# A minibinder interface on a bacterial SAM-dependent methyltransferase

The site's only tryptophan lay on a strand, among hydrophobic side chains that met the tail of the binder. The target was a bacterial SAM-dependent methyltransferase, possibly one domain of a larger protein, and the binder was a helical minibinder of 90 residues. All structures and effects on binding described here were computed predictions, and none was measured.

Target sequence: MYSEAGRRANDGERQTDGGRGAATYTSTMAEWFADESLWEAIYPFEFPDAVIAAGETQVASALRLRGVPQAGRALDLGCGPGRHAIALASRGFTVTAVDLSAFHLAKAKEHVATAGLVIELLRADMRAFVRPDSFDLALSLFTSFGYFDAAEDDLRVLQNVHQSLRPGGALVMDMVSKECLARNFDATTSHKVPDGSLLFQRHAIRDDWTRVSNEWTVVTGTQARTFDFSLRVYSGRELRDLLVRAGFASVDLYGGLDGRRYGLEAERLVAVASKHGRDAD

Starting binder sequence: MSKFVKDAAAMGESFALKRLLKKAIKELKKEKGKDFDKNAFLLGKYSKEESKEIVKKMLELWKEEKGIDEEIDLDEAFEEAYAFLQRPLF

A model of the two together, with the target as the first chain:
Amino acid sequence: MYSEAGRRANDGERQTDGGRGAATYTSTMAEWFADESLWEAIYPFEFPDAVIAAGETQVASALRLRGVPQAGRALDLGCGPGRHAIALASRGFTVTAVDLSAFHLAKAKEHVATAGLVIELLRADMRAFVRPDSFDLALSLFTSFGYFDAAEDDLRVLQNVHQSLRPGGALVMDMVSKECLARNFDATTSHKVPDGSLLFQRHAIRDDWTRVSNEWTVVTGTQARTFDFSLRVYSGRELRDLLVRAGFASVDLYGGLDGRRYGLEAERLVAVASKHGRDAD
Amino acid sequence: MSKFVKDAAAMGESFALKRLLKKAIKELKKEKGKDFDKNAFLLGKYSKEESKEIVKKMLELWKEEKGIDEEIDLDEAFEEAYAFLQRPLF
Repeated sequence: MYSEAGRRANDGERQTDGGRGAATYTSTMAEWFADESLWEAIYPFEFPDAVIAAGETQVASALRLRGVPQAGRALDLGCGPGRHAIALASRGFTVTAVDLSAFHLAKAKEHVATAGLVIELLRADMRAFVRPDSFDLALSLFTSFGYFDAAEDDLRVLQNVHQSLRPGGALVMDMVSKECLARNFDATTSHKVPDGSLLFQRHAIRDDWTRVSNEWTVVTGTQARTFDFSLRVYSGRELRDLLVRAGFASVDLYGGLDGRRYGLEAERLVAVASKHGRDAD
Repeated sequence: MSKFVKDAAAMGESFALKRLLKKAIKELKKEKGKDFDKNAFLLGKYSKEESKEIVKKMLELWKEEKGIDEEIDLDEAFEEAYAFLQRPLF
């Protein structure tokens, strides 16, 4: 559900050169999550102070599911304003946090500085980010996955994370699944923040349940901006299968960070994917 | 911080809080003939008294579901639930 891209990918902007050059094709079009204006517009709705503060409890829960008792090296994928990276660093992890959005990383830098912490903040595309055998734990929390048009890009991200994990390391993921969405689907919803800005959302299930389309209109003062984008949605089984294809040795599914079973009462899809250990296997 | 406020924060990170809102609206229609609209509530179109009536029903349903009889400040519950309901989930 989280969106980390900018303005909708509306045809990739064409460059006029007086003689009309070649049209920009889909593979060269600006991707919706690269448009910083989206992230700037929705930030007050996505990351009020209470949501930032909730990061500590969320990390504590993720660590409990993983069962890692001591600090190590951690990767936060799609870190946004840094709420989970900060929580990990506060617990003694050496943290690398990656996000494609310069706007998000500027917010993360402010939050890290305020907390008095040292965190490596990188502007990176998770399709290309790999640090072999570098992390004991990776987090991809609160729908920081499923952004790419090509399904093979999602697999590539998971393969990169698997390669970046040390033996015995684990990935914890959290997202809205097909099952949770089917139970709770709203075609429209609305939001208001204290400064009077409004968000109107329209959603639809597309492509035989492979994607959810989003039309978000943000109204601030007298200005309205509309963003169109879509997210790939996974069932619990589809995510498990994708993680196994990426090389993870085992995958446990939960219906929330609290460790409930993934089933009819699931509120979110949480996956704990474990990489083979070096010696104890 | 009350148990409700802590639970509302967690529920607001999922569909649970909005589902509680929808259930409260449905129950108020059944019990009292009140025809509240979810998006009108979220946009702040109801009076404060009407909005608190919706949150009061949410609290009642939450207490029943959790088996809790804790006294909860309705003003605090309203402010916190309303804020957490404003987060988009997609």

Each mutant was made from, and compared with, the best design so far, called the baseline. All changes were in the binder.

## Helices 2 and 3 and the loop before helix 2

The first mutant, L43I, altered a leucine in binder helix 3 that rested against target S190 and F200. The modelled interaction got stronger. Isoleucine kept the contact with F200 and exchanged S190 for target L198, while binder R19 gained packing against target N184. Branching closer to the backbone may have suited this largely hydrophobic patch in the starting design. L43I was carried forward.

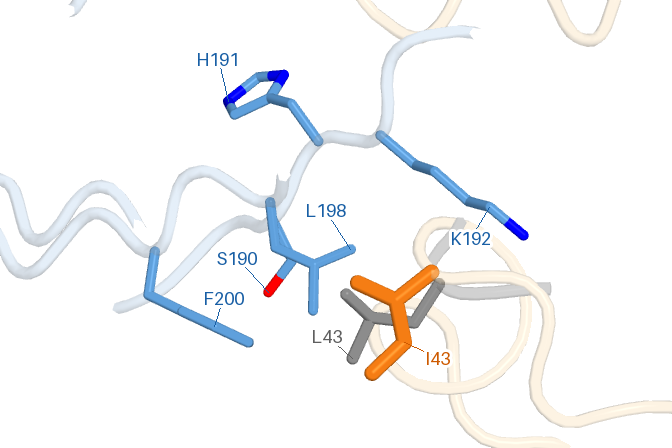
L43I beside target S190, L198 and F200, with the old side chain in gray, the new one in orange and target residues in blue. In every panel, a dashed line is a polar contact in that particular model; the discussion ignores those that don't recur across predictions.

In F15M + I68S, the helix 2 phenylalanine had lain against target V176 and N184, whereas the loop isoleucine had no lasting contact with the target. Predicted binding was about the same, and the baseline stood. Methionine touched V176 and target C180, and serine found no steady partner. Elsewhere, binder I43 reached target K192, and binder N39 lost a hydrogen bond to target S190. The surface around V176 seemed to accept a flexible hydrophobic chain in place of a ring.

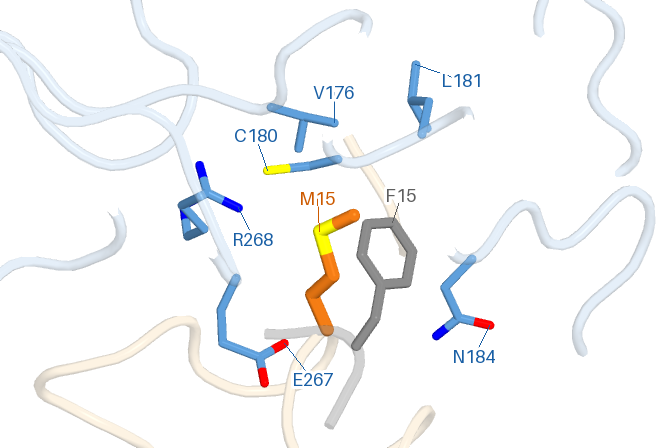
F15M with target V176, C180 and N184.

R19Y replaced a helix 2 arginine that formed a salt bridge with target E267, packed against and hydrogen-bonded to target N184, and lay near the like charge of target R183. This change was expected to hurt and was dropped. Tyrosine retained only the packing on N184, so the lost polar interactions probably outweighed any relief from repulsion.

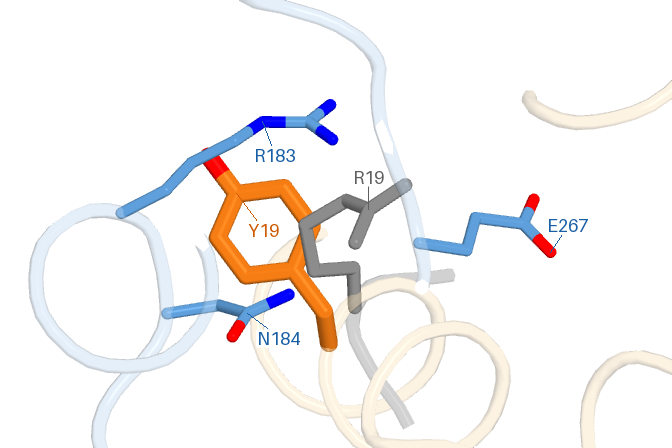
R19Y with target R183, N184 and E267.

E13Q removed the charge from a glutamate in the loop before helix 2, which lay against target F142 in the baseline. The modelled interaction became much weaker. Glutamine only grazed target V51 and R268, and distant packing was lost between binder Q86 and target K192, and between binder F90 and target L181 and H203. Since glutamine is nearly the same size as glutamate, charge was the likely cause. E13 had paired with target R83 in the starting design, although that salt bridge was not seen in this baseline.

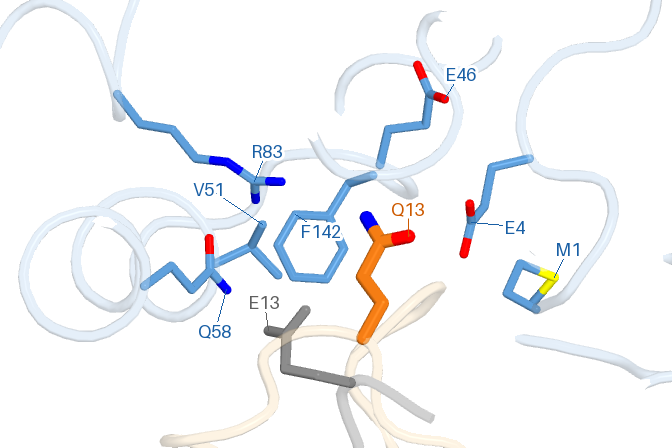
E13Q with target V51, Q58, R83 and F142.

R19Y + N39Y combined the earlier arginine replacement, opposite target N184 and E267, with a change in helix 3. There, N39 had hydrogen-bonded to target T188 and S190, including the S190 backbone, and packed against T189 and S190. Predicted binding fell sharply, and the binder could no longer be placed reliably. R19Y alone had cost less, suggesting that a bulky ring at position 39 added to the damage.

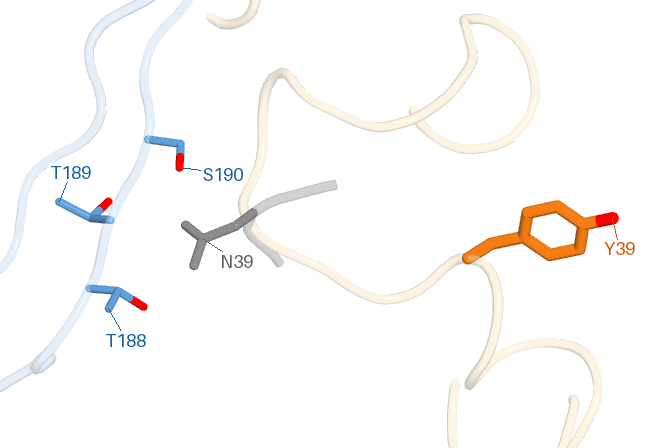
N39Y laid onto the baseline pose, with target T188, T189 and S190.

N39L changed only that asparagine, with its hydrogen bonds to the target strand at T188 and S190. The result was a far weaker modelled interaction, with no dependable pose from which to read new contacts. Leucine is close to asparagine in shape, but its side chain cannot form hydrogen bonds. The strand therefore appeared to need a polar partner here.

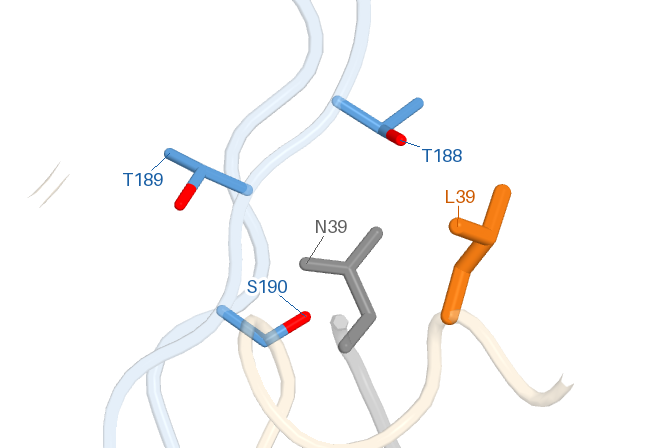
N39L superimposed on the baseline pose, with target T188, T189 and S190.

## The terminal helices and neighbouring packing surfaces

F15M + F84I replaced the phenylalanine on target V176 and N184 along with another, in helix 5, that only brushed target A50. Together the changes were expected to help, and both entered the baseline. M15 packed against target V176 and C180, and I84 against A50 and V51. Binder A9 and A10 gained contacts with target A54 and D258, respectively. Binder K38 gained a hydrogen bond to target T189, while N39 lost one to target S190. The earlier neutral mutant containing F15M pointed toward a closer fit by isoleucine, but F84I was never tested alone, so the gain belonged to the pair.

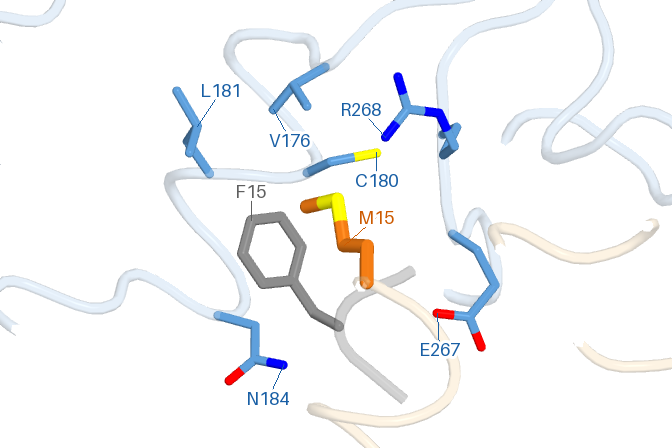
F15M with target V176, C180, L181 and N184.

I43L + L89T restored leucine where isoleucine now touched target S190, H191, K192 and L198. It also replaced a tail leucine that lay against target D186, T189 and H203 and hydrogen-bonded through its backbone to target Q201. The modelled interaction was essentially unchanged, and neither change was kept. L43 returned to target S190 and F200, and T89 retained only the backbone bond. Both positions seemed tolerant, although opposing effects could have cancelled.

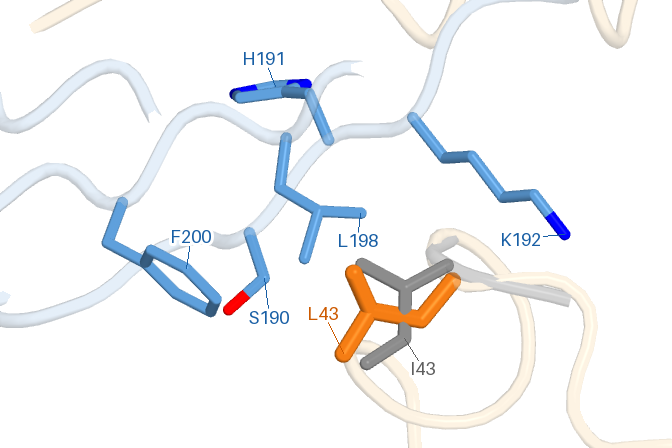
I43L with target S190, H191, K192, L198 and F200.

A9L + L85K enlarged a helix 1 alanine that sat against target A54 and T57, its backbone bonded to target Q58, and put a charge in place of a helix 5 leucine that skimmed target H191. The pair was expected to hurt severely. No reliable bound arrangement emerged. Leucine may have crowded the target helix, or lysine may have been repelled by target K192, but the effects could not be separated.

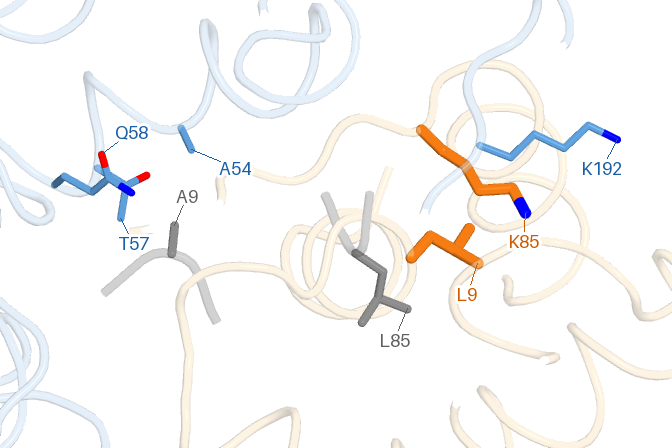
A9L + L85K laid onto the baseline pose, with target A54, T57, Q58 and K192.

## The end of helix 5 and the tail

R87P replaced a tail arginine that packed against target E46 and V51, near the like charge of target R83. It had also formed a salt bridge with E46 and a hydrogen bond to that residue's backbone. The modelled interaction got much weaker. Proline made only glancing contact with target F45, E46 and H191, and the binder shifted, so that its M1 lost target A53 and A54 and its A9 lost A54. Both the missing interactions with E46 and proline's restricted backbone could have contributed.

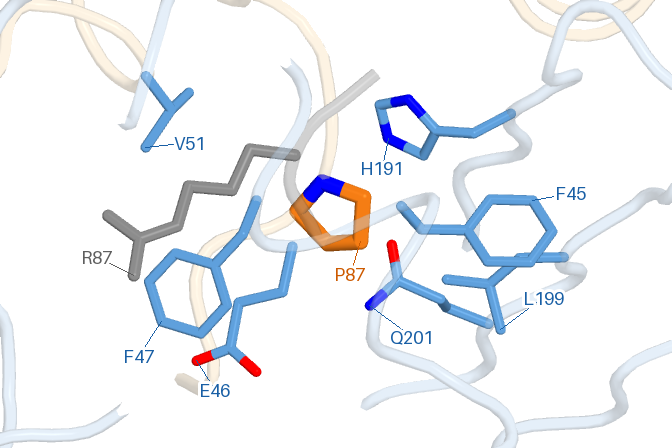
R87P with target F45, E46, V51 and H191.

L85K + Q86K placed adjacent lysines in helix 5. L85 had made little contact with target H191, whereas Q86 had packed against target H191 and K192, with hydrogen bonds from its own backbone to H191 and to the backbone of K192. A large loss of predicted binding followed, and the binder's position became uncertain. Added positive charge near K192 was a plausible cause. Both mutants containing L85K fared poorly, but neither isolated it.

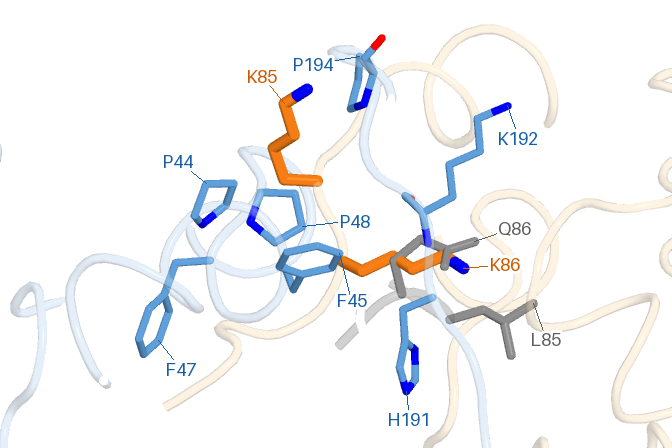
L85K + Q86K superimposed on the baseline pose, with target F45, P48, H191 and K192.

## The target strands and the surface around target R83

I43L was then made alone, removing the isoleucine that lay across target S190, H191, K192 and L198. It made no appreciable difference to predicted binding, so isoleucine stayed. Leucine again settled on target S190 and F200. The early advantage of isoleucine apparently depended on the rest of the design, since either side chain now served.

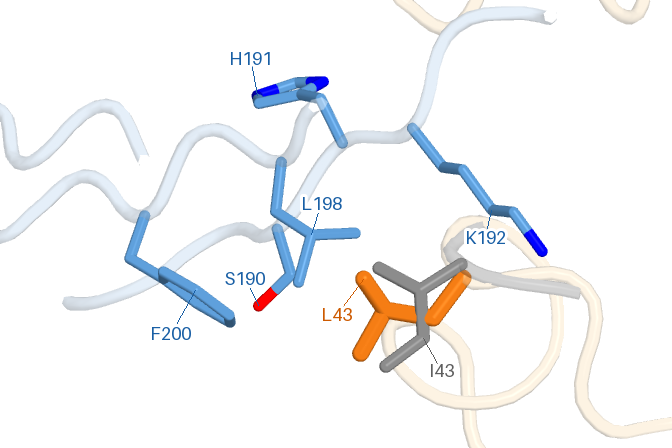
I43L beside target S190, K192, L198 and F200.

E13T shortened the loop glutamate, which in this baseline formed a salt bridge with target R83, hydrogen-bonded to target Q58 and packed against target F142. The modelled interaction weakened greatly. Threonine lay against target R268 instead. Binder M1 lost target A53 and A54, and binder A10 lost its backbone hydrogen bond with target L257, although N39 regained a bond to target S190. As with glutamine, a neutral side chain seemed unable to hold the loop beside R83.

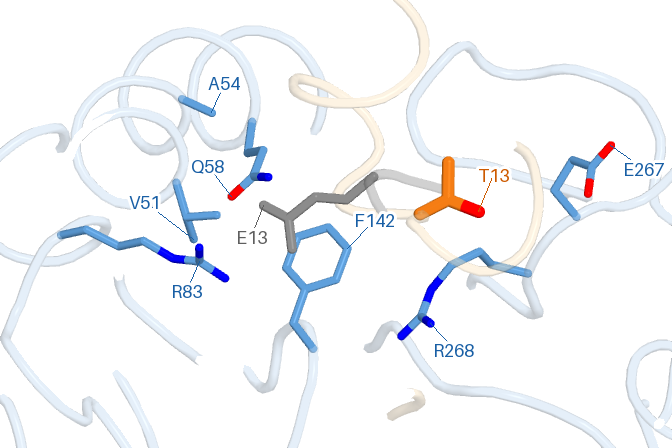
E13T with target Q58, R83, F142 and R268.

L89T on its own replaced the tail leucine that touched target D186, T189 and H203. Predicted binding held level, and the baseline was retained. Threonine gave up that packing but preserved the backbone hydrogen bond to target Q201. The neighbouring binder F90 traded target V176, L181 and H203 for T143, W216 and F229. This repacking may have compensated, or the leucine side chain may have contributed little.

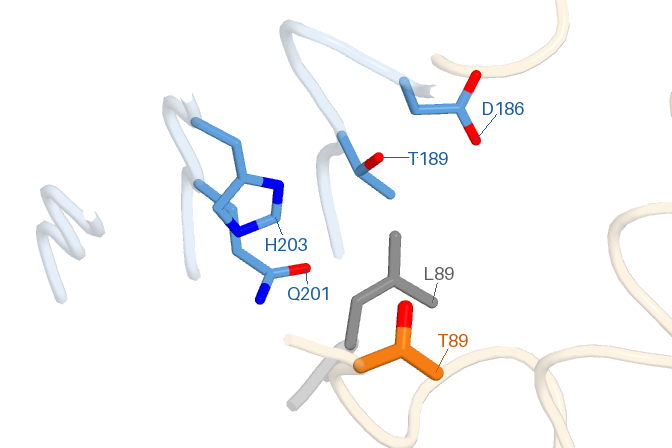
L89T with target D186, T189, Q201 and H203.

E13V + N39S altered both the glutamate that engaged target Q58, R83 and F142 and the asparagine that lay against target T189 and S190, bonded to the S190 backbone. These changes were expected to hurt greatly, and they left no trustworthy pose. The other replacements of E13 suggested that losing its charge could have been enough, so the effect of serine at position 39 remained unknown.

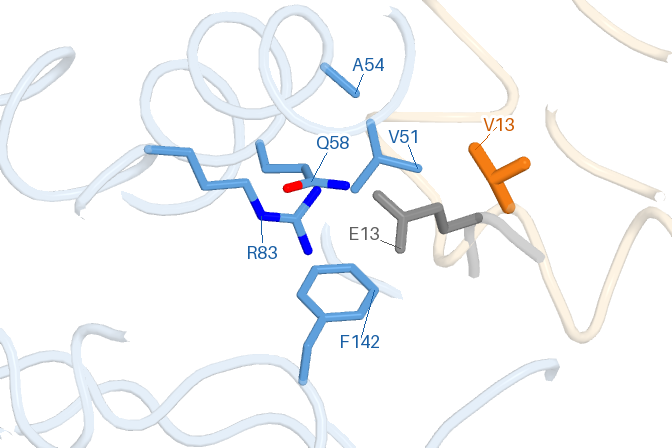
E13V laid onto the baseline pose, with target Q58, R83 and F142.

## The interface as a whole

The best design was the starting sequence with F15M + L43I + F84I. Its modelled interaction was far stronger than at the start, and its interface was predicted with confidence.

Final binder sequence: MSKFVKDAAAMGESMALKRLLKKAIKELKKEKGKDFDKNAFLIGKYSKEESKEIVKKMLELWKEEKGIDEEIDLDEAFEEAYAILQRPLF

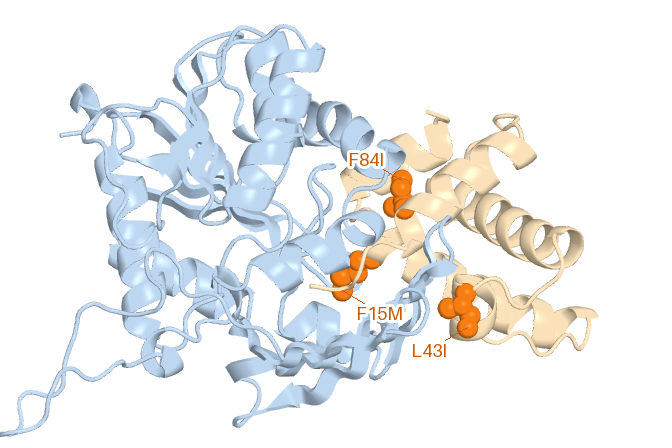
The final complex, with the target in pale blue, the binder in pale orange and the side chains changed by F15M + L43I + F84I as orange spheres.

The predictions favored a binder held by specific polar side chains: glutamate at 13 beside target R83 and Q58, asparagine at 39 against the strand at target S190, arginine at 87 on target E46 and, less critically, arginine at 19 opposite target E267. Around these, they favored aliphatic packing, with methionine at 15 on target V176 and C180 in combination with isoleucine at 84 on target A50 and V51. Position 43 ultimately accepted isoleucine or leucine, and position 89 leucine or threonine. Binder P88 on target W216 and F90 on the adjacent hydrophobic surface also made contact, but were never varied.

The changes to avoid, on these predictions, were a neutral residue at 13, a hydrophobic or bulky one at 39, tyrosine at 19 and proline at 87. Enlarging the alanine at 9 and placing lysines at 85 and 86 were also disfavored, although that evidence came only from paired changes.